The target is 8-oxo-dGTP diphosphatase from Betaproteobacteria.

Target sequence: MEGKPRTVVNVAVGILMRADGHYLLTTRPSDKDYGGYWEFPGGKLEIGETVEQALRRELQEEIGITIGQAYNLRVDMVDYPHALVRLHFCKVLDWAGELTMREGQDFVWTQLPCQASPILPGTLPVLAWLENMPADHNDAA

Starting minibinder sequence: MKLNYTIKELKKMSAEELDKLADELLDYMENVEDPSLEDRQGVYLTLLKLFIVAKDAEVLAKIYKRAKKEQGGELGVIVYAAYYNR

Modelled complex:
């Protein structure tokens, strides 16, 4: 129907940081929109989930880790042609388990500026923003 | 031409140099047909970083004006987000 409000899709996004200042990027699975594009890992919230619950479930499913505390970092709204997406970026400094790419992803631990290419469009703003952050602030939640 | 600048590099530039760079990147987008994806994203990243670094309202306004012409294209989505979060 003309004039129908667009659905807002909430997505939890994990910015995993090592003590050496490297961030984890993963590729989108080849069978998804933007397959092969680099992004921070995460996924859509399910009904009734908090952002942290969704992030914990998604990272276990996708990369085989159990995260410690997730710290709310920023929220971006992205206006894609088919949906309004609310990206909840969470900083993650601690996790258990060995990274295992369970969905056929590639991954890289990278400093910023990131050299991975191509990058999911919705990931570009947070990468630019993270590059501007002082290194000592990256250790604080 | 150089398309992809780091935050560190941009912070060393004068306001006049940042203004000129914005013009050059915007002219690149207007005049270059079918840039590589890497080059296009380099331009997008540098424009986003200009929103973070530049303090001059006219620099920000010209980038925003160009983003509006794309009407929901990749640049429009990216620049709007950066513009409102700077």
């Amino acid at each position: 129907m003309e004039g129908k409000p667009r659905t807002v899709v909430n997505v939890a996004v994990g910015i995993l940081m090592r003590a050496d200042g490297h961030y984890l990027l993963t590729t989108r699975p080849s069978d998804k929109d933007y397959g092969g594009y680099w992004e921070f890992p995460g996924g859509k919230l399910e009904i009734g989930e908090t952002v942290e619950q969704a992030l914990r479930r998604e990272l276990q499913e996708e990369i085989g880790i159990t995260i410690g505390q997730a710290y709310n970092l920023r929220v971006d709204m992205v206006d894609y042609p088919h949906a309004l997406v609310r990206l909840h970026f969470c900083k993650v400094l601690d996790w258990a388990g060995e990274l295992t790419m369970r969905e056929g992803q590639d991954f890289v631990w990278t400093q910023l500026p990131c050299q991975a290419s191509p990058i999911l469009p919705g990931t570009l703003p947070v990468l630019a923003w993270l590059e501007n952050m002082p290194a000592d602030h990256n250790d604080a939640a | 031409m150089k398309l992809n600048y780091t935050i560190k590099e941009l912070k060393k530039m004068s306001a006049e140099e940042l203004d000129k760079l914005a013009d050059e990147l915007l002219d690149y987008m207007e005049n270059v047909e079918d840039p590589s994806l890497e080059d296009r994203q380099g331009v997008y990243l540098t424009l986003l970083k200009l929103f973070i670094v530049a303090k001059d309202a006219e620099v920000l306004a010209k980038i925003y004006k160009r983003a509006k012409k794309e009407q929901g294209g990749e640049l429009g989505v990216i620049v709007y987000a950066a513009y409102y979060n700077r």

Every structure here is computed, and every outcome comes from comparing predictions, not from measurement.

Step 1 tries Q41M on the starting design, our first reference, meaning the best design so far. Binder Gln41, in helix 3, rests against target Pro118 and Ile119 and hydrogen-bonds to the Ile119 backbone. Would predicted binding suffer?

Result: Yes, severely, and the reference stands. The variant cannot be placed reliably on the target. Methionine is similar in length but has no amide, so the lost hydrogen bond is the likely cause.

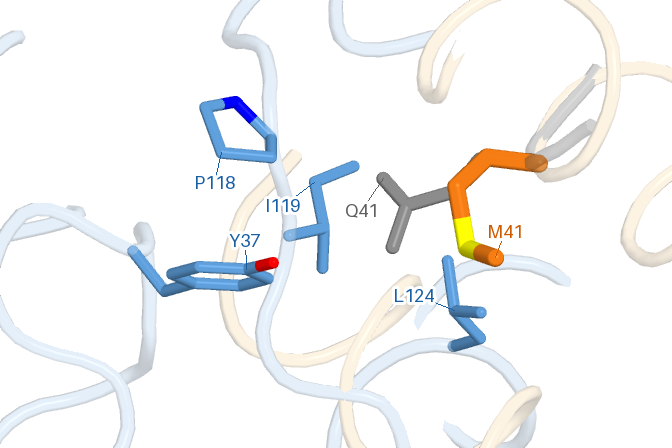
Q41M overlaid on the earlier pose, with the old side chain gray, the new one orange, and target Tyr37, Pro118, Ile119 and Leu124 blue. In every panel, a dashed line is a polar contact in that particular model; the text goes by what most predictions agree on, which may be fewer bonds.

Step 2 is K49Q. Binder Lys49, also in helix 3, touches target Ala128 and forms a salt bridge with Glu131. Is the variant expected to bind more tightly than the reference?

Result: No, predicted binding is far weaker, and lysine stays. No dependable pose emerges. Glutamine is polar but neutral, which suggests that the positive charge facing Glu131 matters.

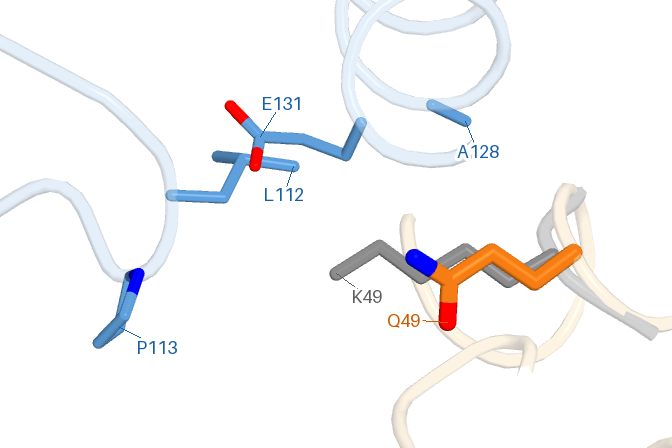
K49Q beside target Leu112, Pro113, Ala128 and Glu131.

Step 3 moves to helix 5, where binder Tyr80 has no lasting contact with the target. How does Y80K change binding?

Result: It boosts predicted binding, and Y80K joins the reference. Lys80 only grazes target Asp79, but the pose shifts: binder Ile78 gains target Pro121, and binder Asn85 hydrogen-bonds to the backbone of target Met77. Attraction between lysine and aspartate may help helix 5 settle into this position.

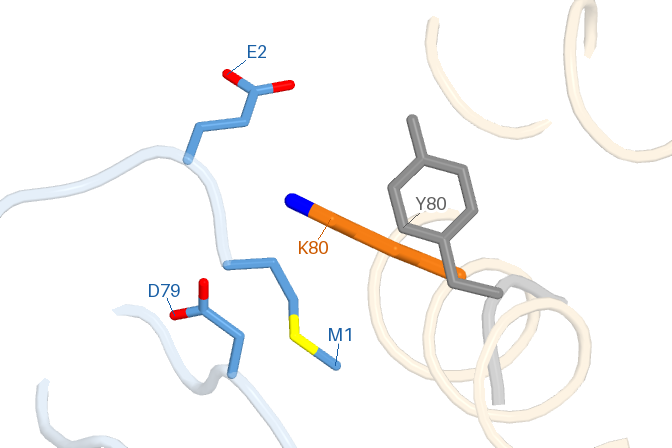
Y80K with target Met1, Glu2 and Asp79.

Step 4 concerns binder Leu48 in helix 3, which lies against target Leu124 and Pro125. If L48E were made, would binding suffer?

Result: Yes, predicted binding falls sharply, and the mutation is dropped. The binder finds no convincing position, probably because burying a carboxylate against nonpolar residues strips away its water and offers nothing in return.

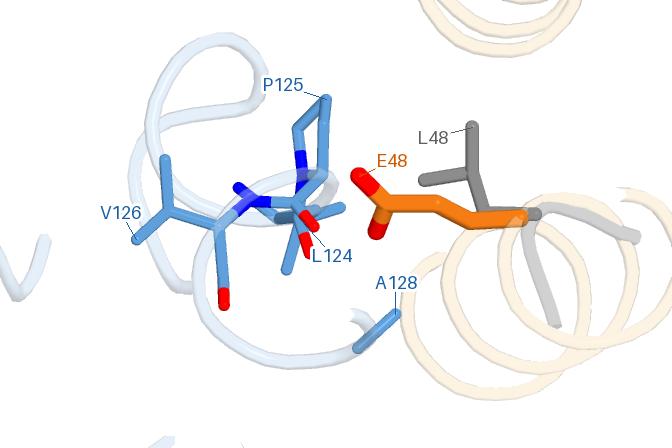
L48E overlaid on the earlier pose, near target Leu124, Pro125, Val126 and Ala128.

Step 5 is I52V. Binder Ile52, further along helix 3, contacts target Ala128 and Asn132. Does the smaller residue give tighter binding?

Result: No, computed binding is essentially unchanged, so isoleucine remains. Val52 keeps Asn132 and loses Ala128, while binder Glu74 gains a hydrogen bond to target Tyr34. This position seems able to spare a carbon.

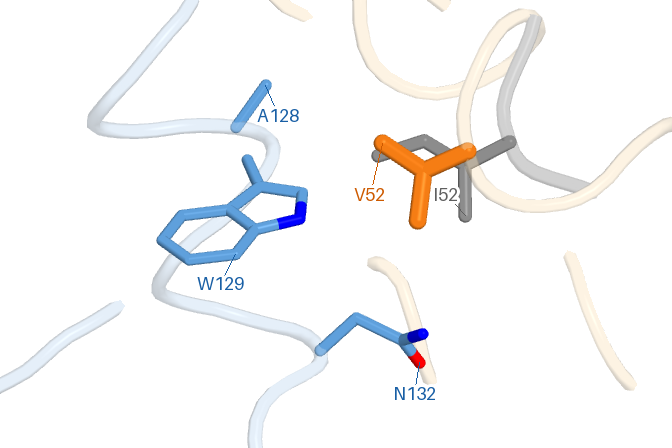
I52V beside target Ala128, Trp129 and Asn132.

Step 6 returns to binder Gln41, which now hydrogen-bonds to the backbones of target Ala116 and Ile119 and touches Ser117, Ile119 and Leu124. What does Q41F do to binding?

Result: It erodes predicted binding badly and is discarded. Phe41 meets target Pro118, Ile119 and Leu124, but both hydrogen bonds disappear. Other contacts rearrange, with binder Leu37 leaving target Pro118 and binder Glu74 trading target Pro121 for Tyr37. Nonpolar packing apparently cannot replace the bonds to this loop.

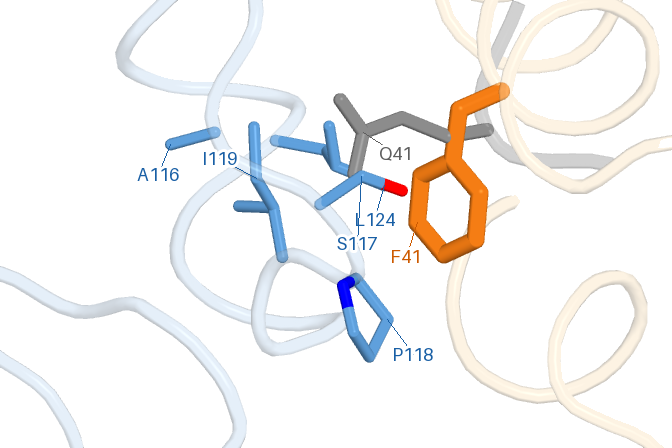
Q41F with target Ala116, Ser117, Pro118, Ile119 and Leu124.

Step 7 is K49E, reversing the charge of the binder lysine that touches target Ala128 and pairs with Glu131. Would binding suffer?

Result: Yes, the predicted loss is large, and the reference holds. Glu49 puts a negative charge close to Glu131, and new contacts from binder Glu74 and Ile78 do not compensate. Since neutral glutamine also fares badly, the missing salt bridge is the likely common cause, with repulsion added here.

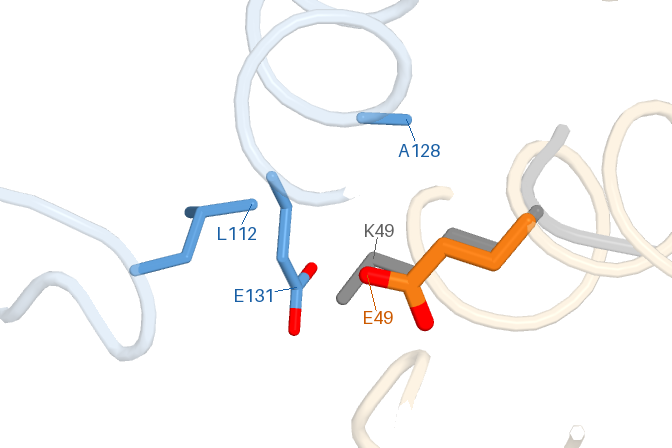
K49E near target Leu112, Ala128 and Glu131.

Step 8 tries N85I in helix 5, where binder Asn85 hydrogen-bonds to the backbone of target Met77. Does this variant bind more tightly than the reference?

Result: No, modelled binding is much weaker, and asparagine is kept. Ile85 leans on target Trp129 and the pose shifts, parting binder Tyr44 from target Leu124 and binder Ile78 from target Pro121. The polar link may help hold the binder in alignment.

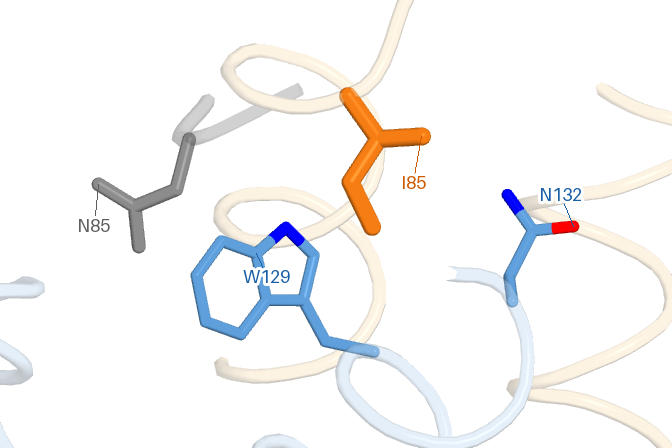
N85I with the old binder overlaid on the new pose, near target Trp129 and Asn132.

Step 9 takes up binder Leu45, in helix 3, which nestles against target Leu112 and Leu124. How does L45K affect binding?

Result: It greatly weakens predicted binding, so leucine stays. There is no trustworthy pose to inspect, but two target leucines would presumably make poor surroundings for a charged amine.

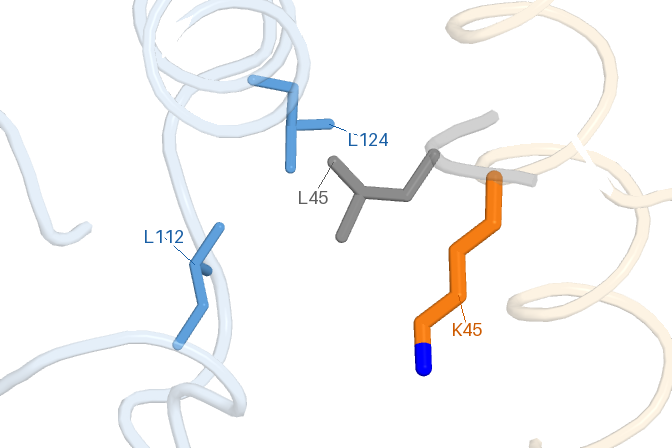
L45K beside target Leu112 and Leu124.

Step 10 looks at binder Ala81 in helix 5, which only just reaches target Met77 and Val78. If A81V were made, would binding suffer?

Result: No, predicted binding actually improves, and the reference now carries Y80K+A81V. Val81 fits against target Asp76, Val78 and Pro125, while binder Asn85 moves its hydrogen bond from the target's Met77 backbone to Asp76. The two added methyl groups probably fill space that alanine leaves empty.

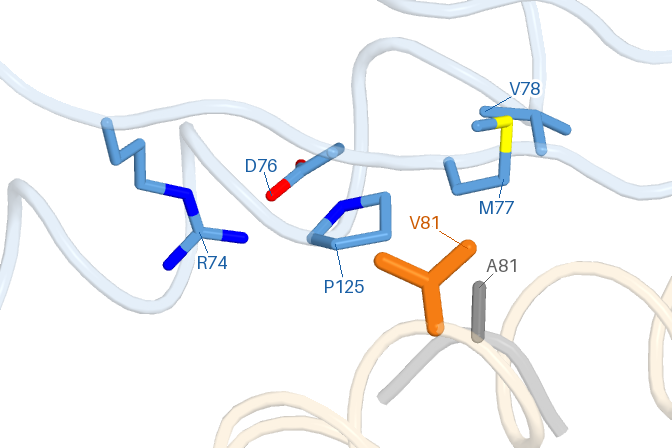
A81V among target Arg74, Asp76, Met77, Val78 and Pro125.

Step 11 is D56K. Binder Asp56 sits in a loop and makes no consistent target contact. Does the opposite charge tighten binding?

Result: No, predicted binding is about the same, and the mutation is not kept. Lys56 finds no steady partner either, so its charge probably matters little to the interface.

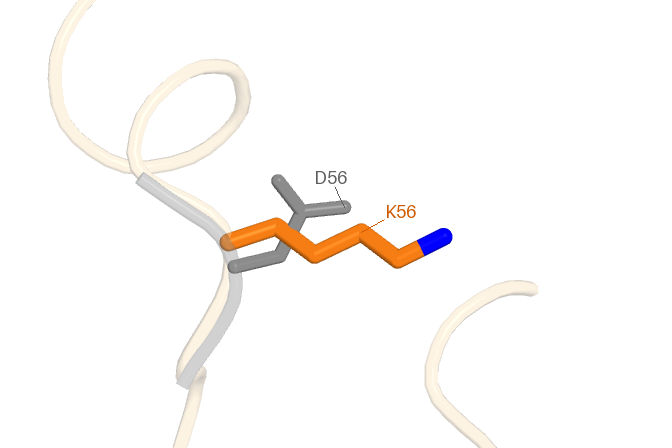
D56K, with no target residue close enough to draw.

Step 12 tries Q41L at the binder glutamine that touches target Ser117 and bonds to the backbones of Ala116 and Ile119. What happens to binding?

Result: It is predicted to drop steeply, and glutamine remains. No reliable pose is found. Methionine, phenylalanine and leucine differ in shape but all lack the amide, which points to hydrogen bonding as the requirement.

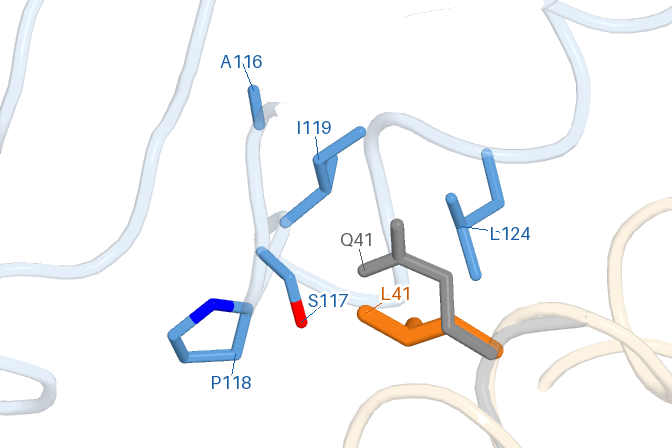
Q41L overlaid on the earlier pose, with target Ala116, Ser117, Pro118, Ile119 and Leu124.

Step 13 concerns binder Glu38, early in helix 3, which brushes target Ser117. Would binding suffer with E38R?

Result: No, it is expected to hold steady, and the reference is unchanged. Arg38 lies against Ser117 and hydrogen-bonds to the backbone of target Gln115. These contacts bring no clear benefit, perhaps because fixing a long, flexible side chain has its own cost.

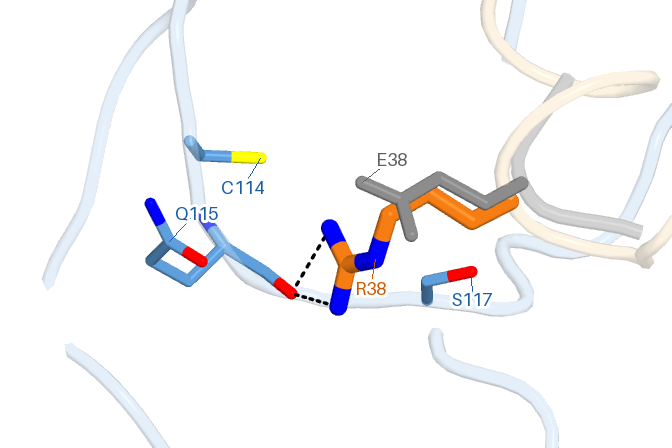
E38R near target Cys114, Gln115 and Ser117.

Step 14 is L48R, placing a positive charge where binder Leu48 covers target Leu124 and Pro125. Is binding tighter than in the reference?

Result: No, computed binding is far weaker, and leucine is retained. The variant has no well-defined placement. With both charges faring badly, the likeliest reading is that this patch needs a nonpolar partner.

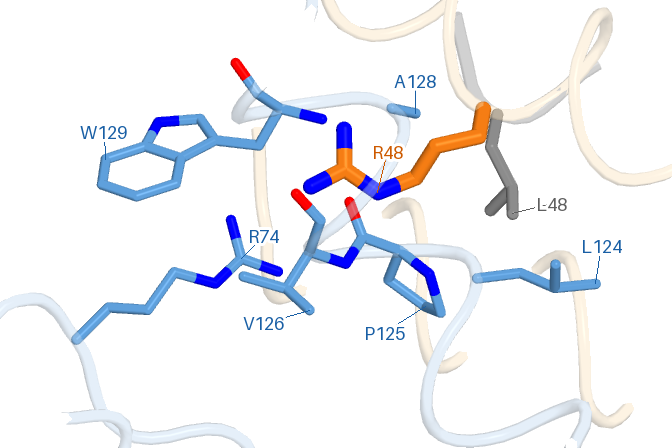
L48R overlaid on the earlier pose, with target Arg74, Leu124, Pro125, Val126, Ala128 and Trp129.

Step 15 turns to binder Ile78 in helix 5, which sits on target Pro121 and Pro125. How does I78L change binding?

Result: It leaves predicted binding much as it is, and isoleucine stays. Leu78 touches both prolines, and binder Leu37 gains target Tyr37. The proline rings seem to accept either branching pattern.

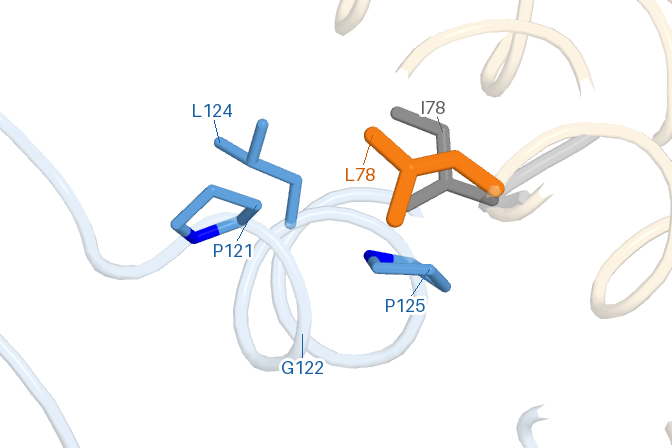
I78L beside target Pro121, Gly122, Leu124 and Pro125.

Step 16 visits helix 1, where binder Ile7 contacts target Glu131 and Asn132 and hydrogen-bonds to Glu131 through its own backbone. If I7W were made, would binding suffer?

Result: Yes, heavily in the prediction, and the mutation is set aside. No credible pose results. Tryptophan has the same backbone groups, so its bulk is the more likely problem, perhaps crowding the target or the binder's own helices.

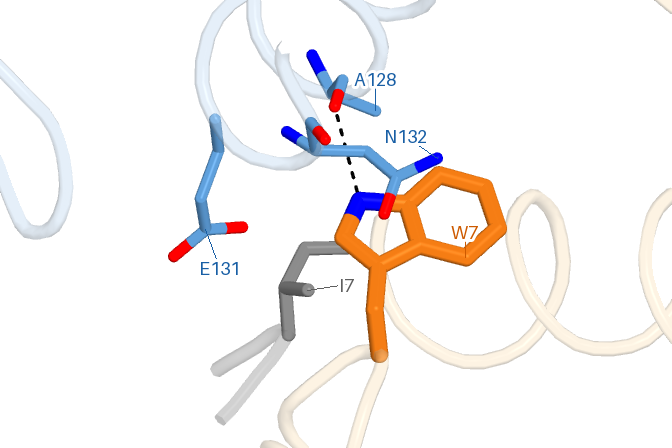
I7W near target Ala128, Glu131 and Asn132.

Step 17 is V77L. Binder Val77, in helix 5, rests on target Tyr80. Does the longer side chain bind more tightly?

Result: No, modelled binding hardly changes, so valine remains. Leu77 meets the same tyrosine, and the extra carbon appears to add nothing useful.

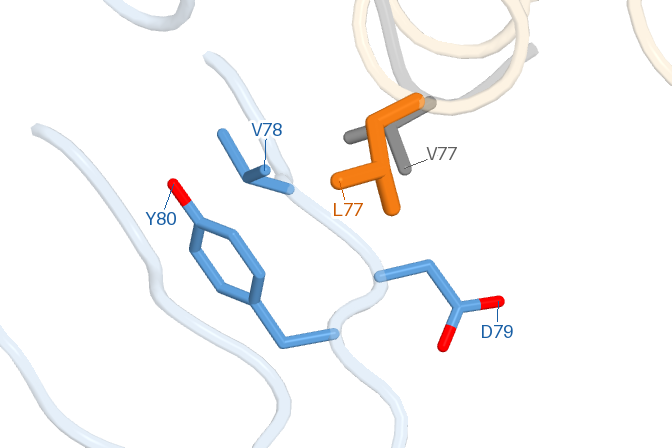
V77L with target Val78, Asp79 and Tyr80.

Step 18 involves binder Ala61 in helix 4, which has no stable contact with the target. What is the effect of A61K?

Result: Predicted binding stays about level, and the reference stands. Lys61 likewise forms no lasting contact, consistent with a position outside the interface.

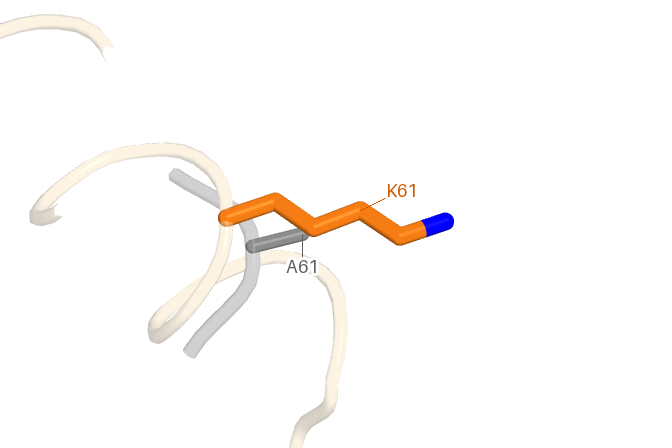
A61K, with no target residue near enough to be shown.

Step 19 tries Y44W in helix 3, where binder Tyr44 lies against target Leu124. Would binding suffer with the larger ring?

Result: Yes, predicted binding is weaker, and tyrosine is kept. Trp44 still touches Leu124, and binder Leu37 gains target Tyr37, but binder Val77 loses target Tyr80. The extra bulk may disturb how helix 5 sits, though the contacts do not settle this.

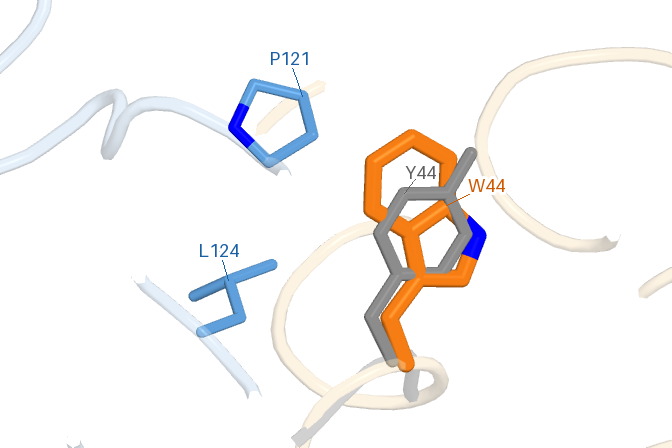
Y44W beside target Pro121 and Leu124.

The best design overall is Y80K+A81V. Its interface is modelled with confidence, and it is predicted to bind far better than the starting design.

Final sequence: MKLNYTIKELKKMSAEELDKLADELLDYMENVEDPSLEDRQGVYLTLLKLFIVAKDAEVLAKIYKRAKKEQGGELGVIVKVAYYNR

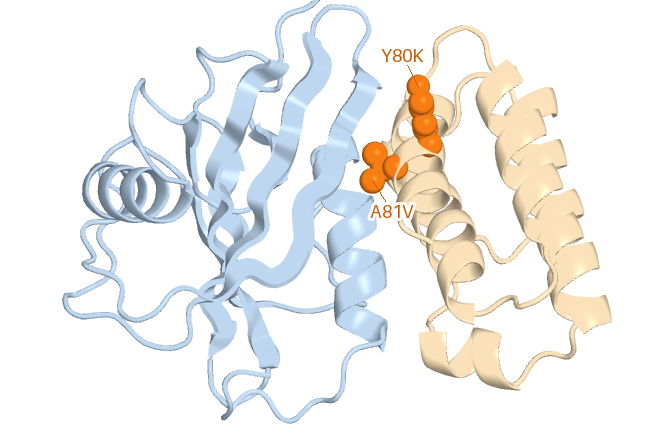
The final complex, with the target pale blue, the binder pale orange, and the side chains changed by Y80K+A81V as orange spheres.

What, then, does this target want from a binder? The predictions favor a nonpolar center, with binder Tyr44, Leu45, Leu48 and Ile78 covering the patch formed by target Leu112, Pro121, Leu124 and Pro125. On either side they favor specific polar partners: glutamine at binder position 41 for the backbone of target Ala116 and Ile119, and a positive charge at position 49 for target Glu131.

Along the target strand from Asp76 to Tyr80, they favor three residues in the binder's helix 5. Val81 supplies compact nonpolar packing, Asn85 hydrogen-bonds to target Asp76, and Lys80 forms a salt bridge with target Asp79 in the final model.

They argue against charges at binder positions 45 and 48, nonpolar replacements at 41 and 85, loss of the positive charge at 49, and tryptophan at 7 or 44. The conservative swaps at 52, 77 and 78 and the positive charges at 38, 56 and 61 are tolerated, but bring no clear predicted gain.